# Substitutions in an antibody Fv against a Streptomyces Aha1 family protein

The target was an Activator of Hsp90 ATPase 1 (Aha1) family protein from Streptomyces, or possibly one domain of it.

Target sequence: MTTTLPLRAHVADGRYTVSTIELVDPMPDGMAFETMVFDTIVDDEVDSRRYRTSTEAVSGHAAFLREIQLIEDALAP

Starting antibody Fv: VH: QVQLVQSGAEVKKPGASVKVSCKAFGYNFTTQYIHWVRQAPGQGLEWVGWIKPADGETNYAQKFQGRVTMTRDTSISTAYMELSRLRSDDTAVYYCARENPISRALDIWGQGTMVTVSS VL: DIQMTQSPSSVSASVGDRVTIACRASESNIIGLNWYQQRPGKAPQLLIYASQFLQSGVPSRFSGSGSGTDFTLTINSLQPEDFATYYCQQNYKGPVTFGGGTKLEIK

Modelled complex:
Amino acid sequence: MTTTLPLRAHVADGRYTVSTIELVDPMPDGMAFETMVFDTIVDDEVDSRRYRTSTEAVSGHAAFLREIQLIEDALAP
Amino acid sequence: QVQLVQSGAEVKKPGASVKVSCKAFGYNFTTQYIHWVRQAPGQGLEWVGWIKPADGETNYAQKFQGRVTMTRDTSISTAYMELSRLRSDDTAVYYCARENPISRALDIWGQGTMVTVSS
Amino acid sequence: DIQMTQSPSSVSASVGDRVTIACRASESNIIGLNWYQQRPGKAPQLLIYASQFLQSGVPSRFSGSGSGTDFTLTINSLQPEDFATYYCQQNYKGPVTFGGGTKLEIK
Repeated sequence: MTTTLPLRAHVADGRYTVSTIELVDPMPDGMAFETMVFDTIVDDEVDSRRYRTSTEAVSGHAAFLREIQLIEDALAP
Repeated sequence: QVQLVQSGAEVKKPGASVKVSCKAFGYNFTTQYIHWVRQAPGQGLEWVGWIKPADGETNYAQKFQGRVTMTRDTSISTAYMELSRLRSDDTAVYYCARENPISRALDIWGQGTMVTVSS
Repeated sequence: DIQMTQSPSSVSASVGDRVTIACRASESNIIGLNWYQQRPGKAPQLLIYASQFLQSGVPSRFSGSGSGTDFTLTINSLQPEDFATYYCQQNYKGPVTFGGGTKLEIK
């Protein structure tokens, strides 16, 4: 089984879209991958994280999804 | 680079008003609430209120209701806080800060604006 | 309104020590707290959000825990740059409220 970028997922009943890609131009500090979180209500990016390797990016994508869902569950009545 | 840059220090007399600006860089200004928080010398942090830049909706701490007005100009990505009928105990550093809509935390802060109210 | 009570109001500790700062909410079922560090003359900086998650760029020696009414910020292996005042904050119910702050002094 091979997990490849880009990755895209929805979380919090579809309010947030989490997208992880390889950057066209790596950052000076060696960051070459980015997760972006889009808020569908405001229709724009509201958070991001960067990674050096594709392995870190795949793991970071999943961690970001879990974190957002945990926070949203905690805020639900 | 995401940052908030505030206007410079102000010296005012009692009874005057002050308007502090907060300009956003590096992100879409309309996507995230802007909070205003003040800190009197040697004291803790005190919440003044927030503004939603997309539509201008505001929410003020009860203590400031009637004396504070928060506005924004989306064309220049700038939020404003105006505090009227100033008293000496309004002397404080006034911060703007961005709320991250996911965490509900204030993840980016302006450098602060010192407002001194003295006769 | 939810009141946030921090303790202690100040603490002195040595480099390398483990320091724990407490924050208590006046209402139960507070889901999460945010923690901020403020160095003298500087704006606050976010350290911990939703009680337990470390803000990007914050050293791993910082951690947060707690639920309900009782929350803690822990600094493992205190460093000289950790000299600052720490504030807890809630933004989940009613108006935003901050704790009174805890001043950490390095011996």

The site on the target had two parts. Strands and a loop presented Tyr16, Val37, Val42 and Val46 among the acidic Asp39, Asp44 and Asp47. A helical stretch offered the nonpolar Ile68, Leu70, Ile71, Ala74 and Leu75, along with Glu67 and Glu72.

Binder residues are marked VH or VL, and unmarked residues belong to the target. Numbering is sequential along each chain and follows no antibody scheme. Every structure and outcome here came from computation, not laboratory measurement. Each step was made on the template, meaning the best design so far, and compared with it.

Step 1. In VH R104K + VL Y49N, the arginine of CDR-H3 had only grazed Leu75, while the framework tyrosine had hydrogen-bonded to Arg49 and Glu67 and lain against Glu67 and Ile71. The pair was expected to weaken binding and was dropped. Neither new residue could be placed reliably. Asparagine probably lacked the tyrosine's reach, though either substitution could have been responsible.

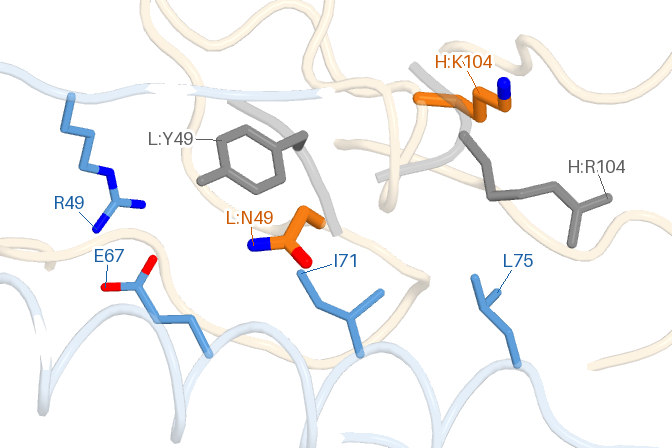
VH R104K + VL Y49N with Arg49, Glu67, Ile71 and Leu75, showing old side chains in gray, new ones in orange and target residues in blue. Only one of the repeated predictions is pictured each time, with dashes for its possible hydrogen bonds; only those that persist from model to model count as bonds in the text.

Step 2. VH P101A replaced a CDR-H3 proline that had rested on Val46. If it were made, predicted binding would probably be about the same, so the template stayed. The alanine just brushed Tyr16 and Val46, and VL Phe53 lost contact with Ile71. The proline ring apparently contributed little.

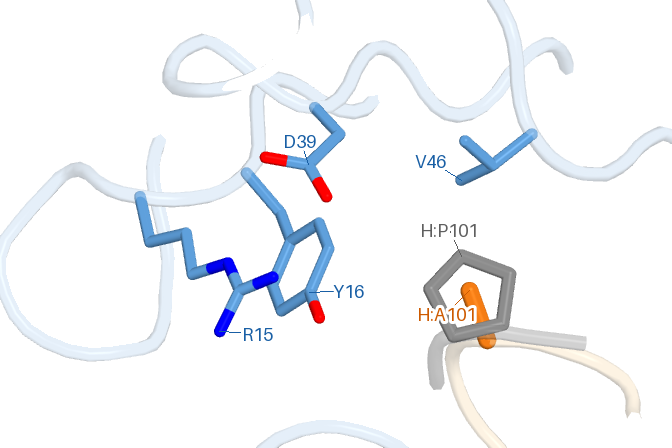
VH P101A with Arg15, Tyr16, Asp39 and Val46.

Step 3. VH P101R + VL I30A changed that same proline on Val46, plus a CDR-L1 isoleucine without steady target contact. With both made, modelled binding was better, and the variant became the template. VH Arg101 formed a salt bridge with Asp39 and lay against Val42 and Val46, although it approached the like-charged Arg15. VL Ala30 grazed Ala74, VH Ile102 gained contact with Asp47, and VL Phe53 left Ile71. Arginine's long stem and charged tip plausibly suited valines beside an aspartate, but neither substitution was tested alone.

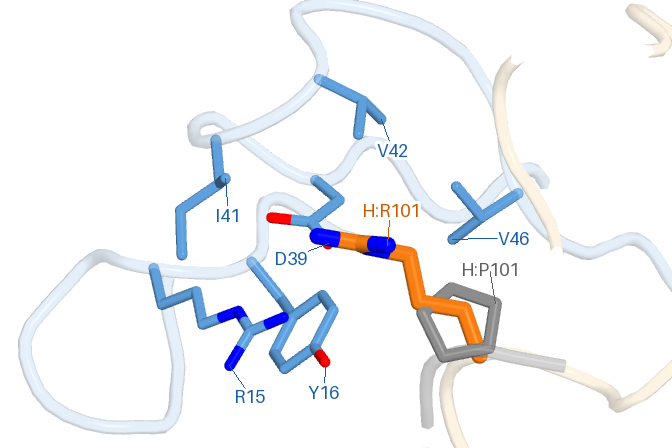
VH P101R with Arg15, Asp39, Val42 and Val46.

Step 4. In VH I102R + VL F53Y, the CDR-H3 isoleucine had nestled among Tyr16, Val37, Val46, Asp47 and Ile68, and the CDR-L2 phenylalanine had covered Glu67 and Leu70. Once both were in place, the binder was predicted to bind far more loosely, and the template stood. No dependable pose emerged. Forcing a charge into a largely hydrophobic patch was the likeliest problem, though the added hydroxyl could have contributed.

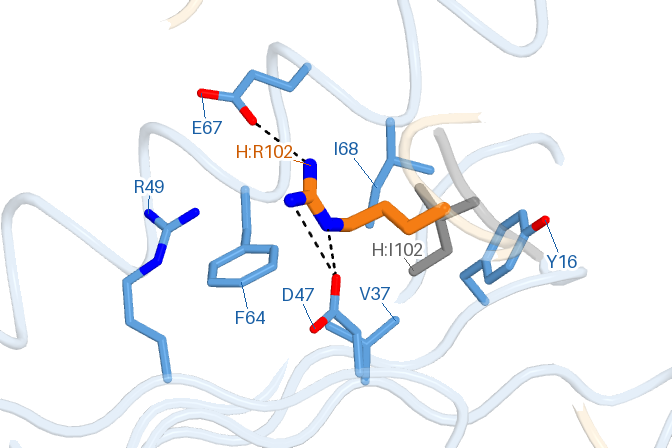
VH I102R with Tyr16, Val37, Asp47, Arg49 and Ile68.

Step 5. VL A30Y + VL A50V enlarged two alanines, the first grazing Ala74 and the second, in CDR-L2, resting on Ile71. The variant was computed to bind about as well as the template and was not kept. VL Tyr30 still only grazed Ala74, and VL Val50 stayed on Ile71. VL Phe53 regained Ile71, but VH Ile102 lost Asp47, VL Ile31 lost Ala74, and VH Asp107 neared the like-charged Asp47. These small shifts may have cancelled out.

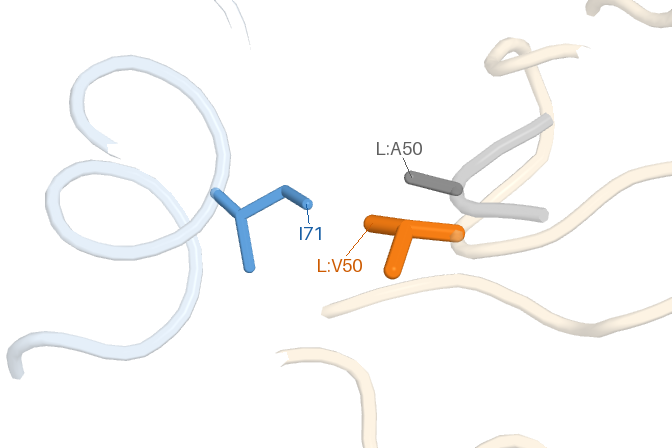
VL A50V beside Ile71.

Step 6. VH N100Y + VH I102T replaced a CDR-H3 asparagine hydrogen-bonded to Asp47 and the isoleucine in the patch around Tyr16 and Val37. The pair was expected to weaken binding greatly and was discarded. The new contacts could not be assigned with confidence. Losing the hydrogen bond, or offering the patch a smaller, more polar residue, might each explain this.

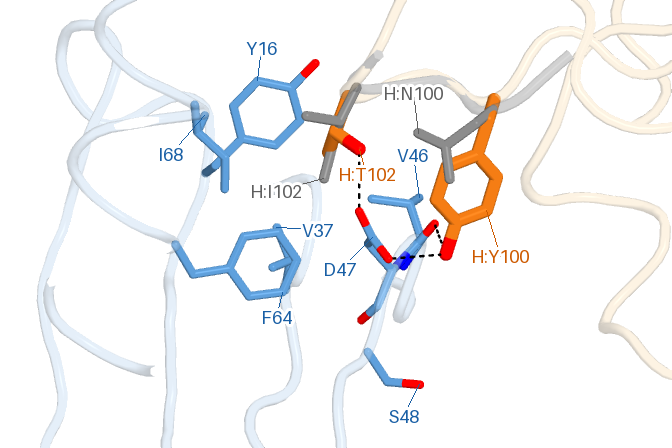
VH N100Y + VH I102T with Tyr16, Val37, Val46, Asp47 and Ile68.

Step 7. VH S103I changed a CDR-H3 serine that had lightly touched Ile71. If it were made, predicted binding would probably be severely compromised, so the serine stayed. No reliable pose was found, and the light original contact did not explain so large a loss. Perhaps the loop needed a small residue here to fit or hold its shape.

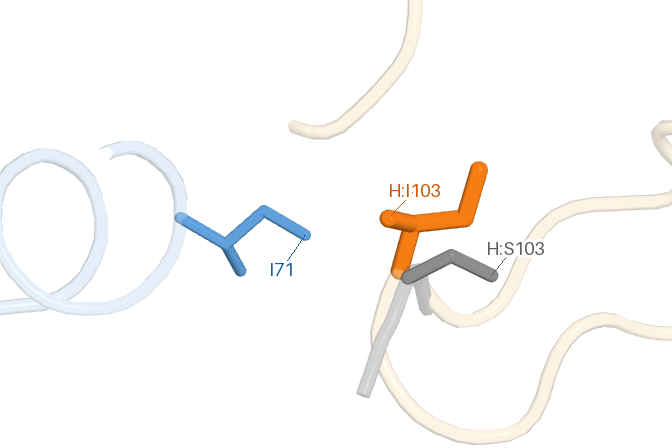
VH S103I beside Ile71.

Step 8. VH S103E + VL F53N altered that serine near Ile71 and the phenylalanine on Glu67 and Leu70. With both made, modelled binding was far poorer, and the template was retained. The variant's placement was uncertain. Glutamate may have crowded the loop, while asparagine offered the helix little nonpolar surface.

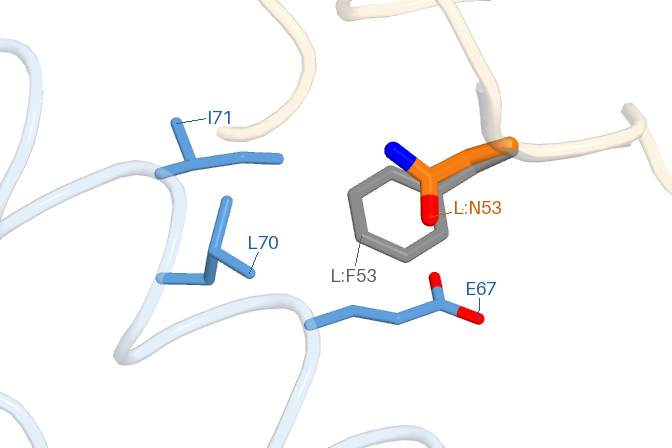
VL F53N, laid onto the earlier design's pose, with Glu67, Leu70 and Ile71.

Step 9. VH N100F replaced only the asparagine bonded to Asp47. Once it was in place, the binder was predicted to hold the target far more loosely, and it was rejected. No trustworthy contacts could be read. A phenyl ring cannot donate that hydrogen bond, and its bulk may also have fitted badly.

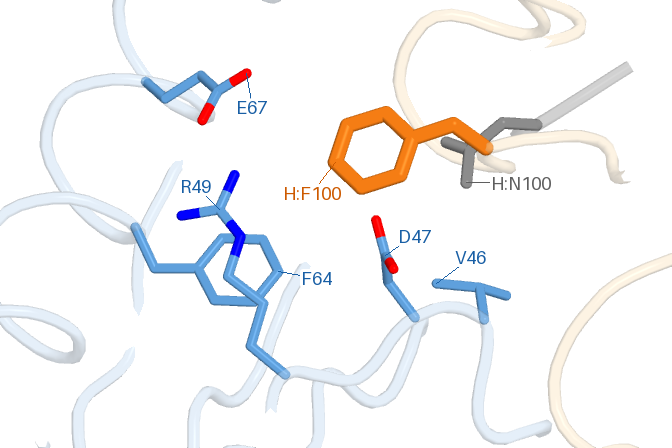
VH N100F with Val46, Asp47, Arg49, Phe64 and Glu67.

Step 10. VL N29I changed a CDR-L1 asparagine with no lasting target contact. The variant was computed to be a better binder than the template and replaced it. The isoleucine just reached Leu75, and VL Phe53 recovered its contact with Ile71. So light a touch hardly explained the gain, which may have come indirectly from how VL settled against the helix.

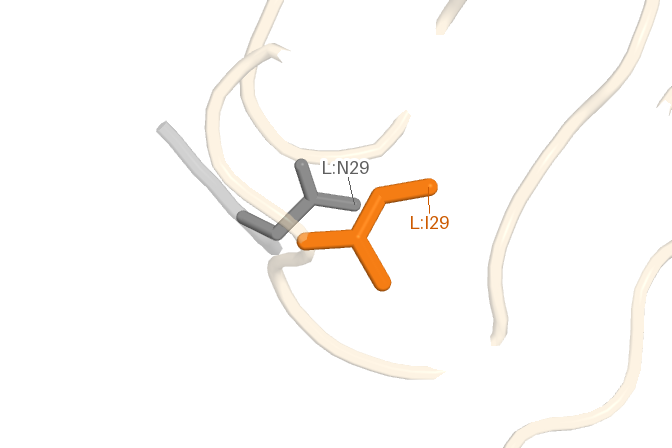
VL N29I, with no target residue close enough to be drawn.

Step 11. In VH N28S + VL F53N, the CDR-H1 asparagine had hydrogen-bonded to Asp44, and the phenylalanine had spanned Glu67, Leu70 and Ile71. The pair was expected to weaken binding sharply and was dropped. VH Ser28 kept the bond, but VL Asn53 only skimmed Glu67, and VH Thr31 lost Val42. Lost aromatic packing seemed the likelier cause, consistent with step 8, though neither step isolated it.

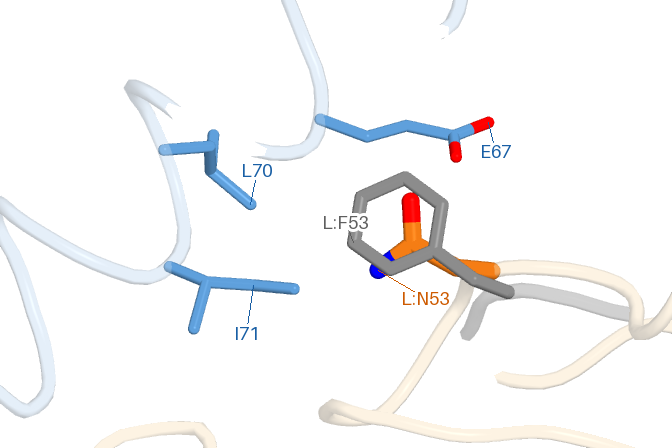
VL F53N with Glu67, Leu70 and Ile71.

Step 12. VH T31H + VH R104N replaced a CDR-H1 threonine lying on Val42 and Asp44, and an arginine that in this template formed a salt bridge with Glu72 and leaned on Leu75. If both were made, predicted binding would probably suffer, so neither was kept. VH His31 retained the threonine's contacts and added a hydrogen bond to Asp44, whereas VH Asn104 made no steady contact. Losing the arginine's charge and reach plausibly outweighed the new bond.

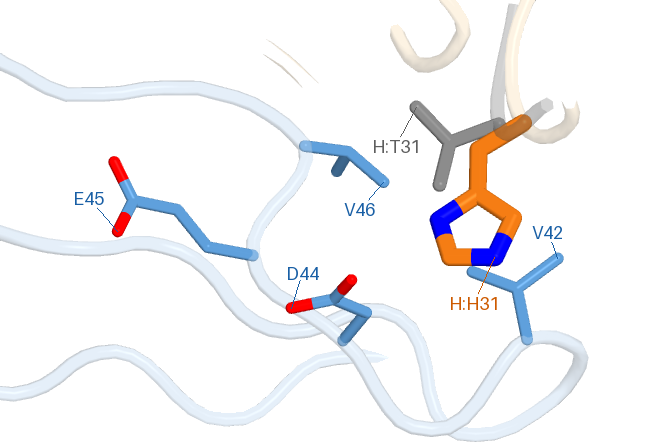
VH T31H with Val42, Asp44, Glu45 and Val46.

Step 13. VH Q32A removed a CDR-H1 glutamine that had hydrogen-bonded to the backbone of Val46. With this substitution, modelled binding was comparable, and the template stayed. The alanine had no stable contact, suggesting that the bond was worth little. A hydrogen bond at an interface often just replaces one to water.

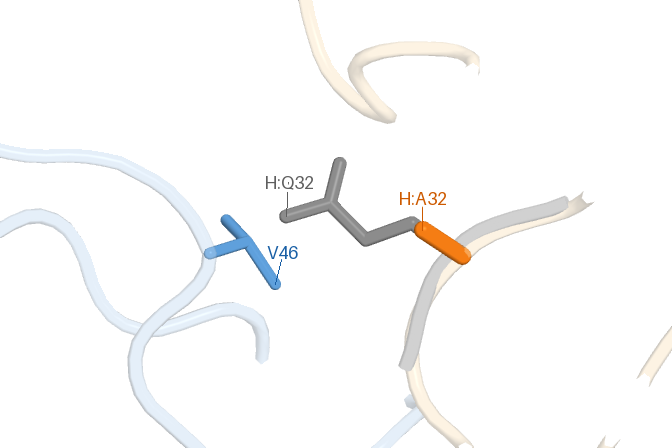
VH Q32A beside Val46.

Step 14. VH T31N + VH N100I changed the threonine on Val42 and Asp44 and the asparagine bonded to Asp47. Once both were in place, predicted binding was far looser, and the pair was discarded. VH Asn31 touched and hydrogen-bonded to Asp44 but lost Val42, and VH Ile100 merely brushed Asp47. VH Ile102 and VL Ile31 gained Ile71, while VH Arg104 lost both Glu72 and Leu75. As in steps 6 and 9, replacing the small polar partner of Asp47 was a likely cause.

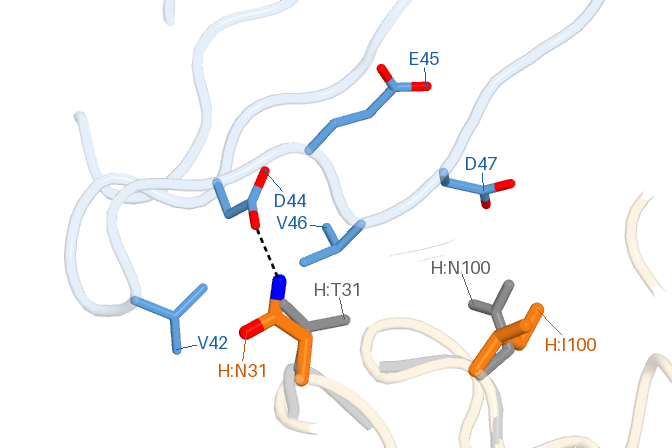
VH T31N + VH N100I with Val42, Asp44, Val46 and Asp47.

Step 15. VH D55N + VH A105S altered residues in CDR-H2 and CDR-H3, neither in steady contact with the target. The variant was computed to be about as good a binder as the template, which was retained. Neither new residue engaged the target, probably explaining the indifference.

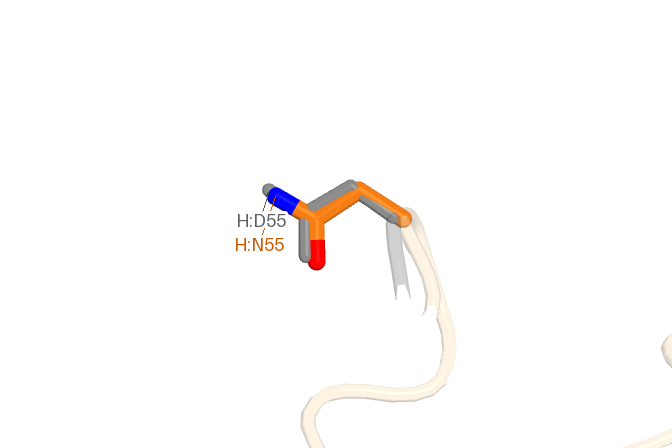
VH D55N, with no target residue near enough to be shown.

Step 16. VL I31K replaced a CDR-L1 isoleucine seated on Ala74 and Leu75. It was expected to weaken binding and was not carried forward. The lysine kept Ala74 but lost Leu75, and the salt bridge between VH Arg104 and Glu72 disappeared. This nonpolar end of the helix seemed to prefer a hydrophobic partner.

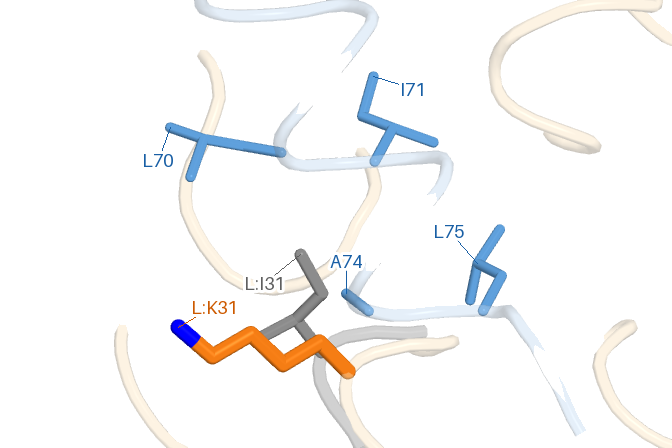
VL I31K with Leu70, Ile71, Ala74 and Leu75.

Step 17. In VH T31Y + VL A30V, the threonine had rested on Val42 and Asp44, and the alanine had grazed Ala74 and Leu75. If both were made, predicted binding would probably be compromised, so the template stood. VH Tyr31 kept both contacts, and VL Val30 pressed against Ala74. These contacts did not explain the loss.

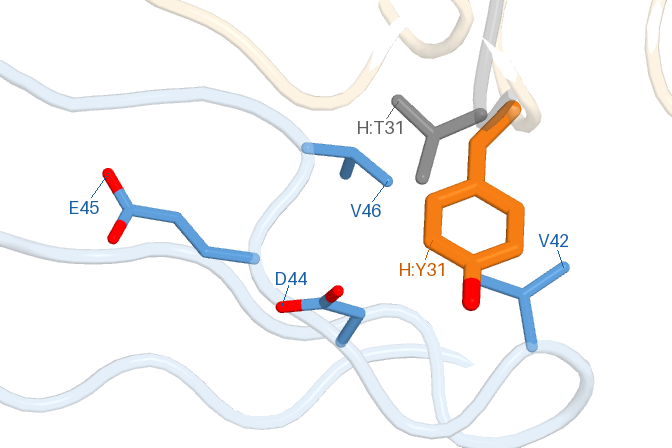
VH T31Y with Val42, Asp44, Glu45 and Val46.

The best design was the template from step 10, carrying VH P101R + VL N29I + VL I30A. It was predicted to bind far better than the start, with moderate confidence in its modelled interface.

Final design: VH: QVQLVQSGAEVKKPGASVKVSCKAFGYNFTTQYIHWVRQAPGQGLEWVGWIKPADGETNYAQKFQGRVTMTRDTSISTAYMELSRLRSDDTAVYYCARENRISRALDIWGQGTMVTVSS VL: DIQMTQSPSSVSASVGDRVTIACRASESIAIGLNWYQQRPGKAPQLLIYASQFLQSGVPSRFSGSGSGTDFTLTINSLQPEDFATYYCQQNYKGPVTFGGGTKLEIK

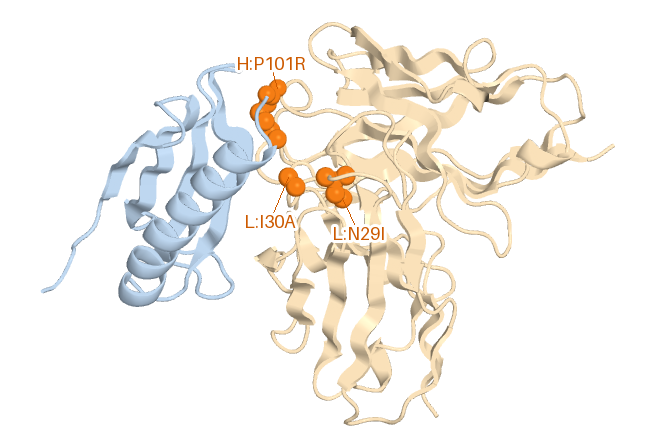
The final complex, with the target pale blue, the binder pale orange and side chains that differ from the start as orange spheres.

The predictions favored a CDR-H3 that matched the target's mix of acidic and nonpolar residues: a small hydrogen-bonding VH Asn100 for Asp47, a hydrophobic VH Ile102 for the patch around Tyr16, and a compact VH Ser103. They also favored long, positive side chains, VH Arg101 for Asp39 and VH Arg104 for Glu72. Along the helix they favored hydrophobic VL Ile29 and VL Ile31 and aromatic VL Tyr49 and VL Phe53. The evidence for both arginines, both aromatics and VH Ile102 came only from paired substitutions.

VH Gln32, VH Asp55, VH Ala105 and VL Ala50 tolerated the changes tried, while every variant replacing VH Thr31 fared worse, always with a second substitution present. The predictions argued against bulky or nonpolar replacements for VH Asn100, larger residues in place of VH Ser103, and charged or small polar side chains where hydrophobic ones met the target.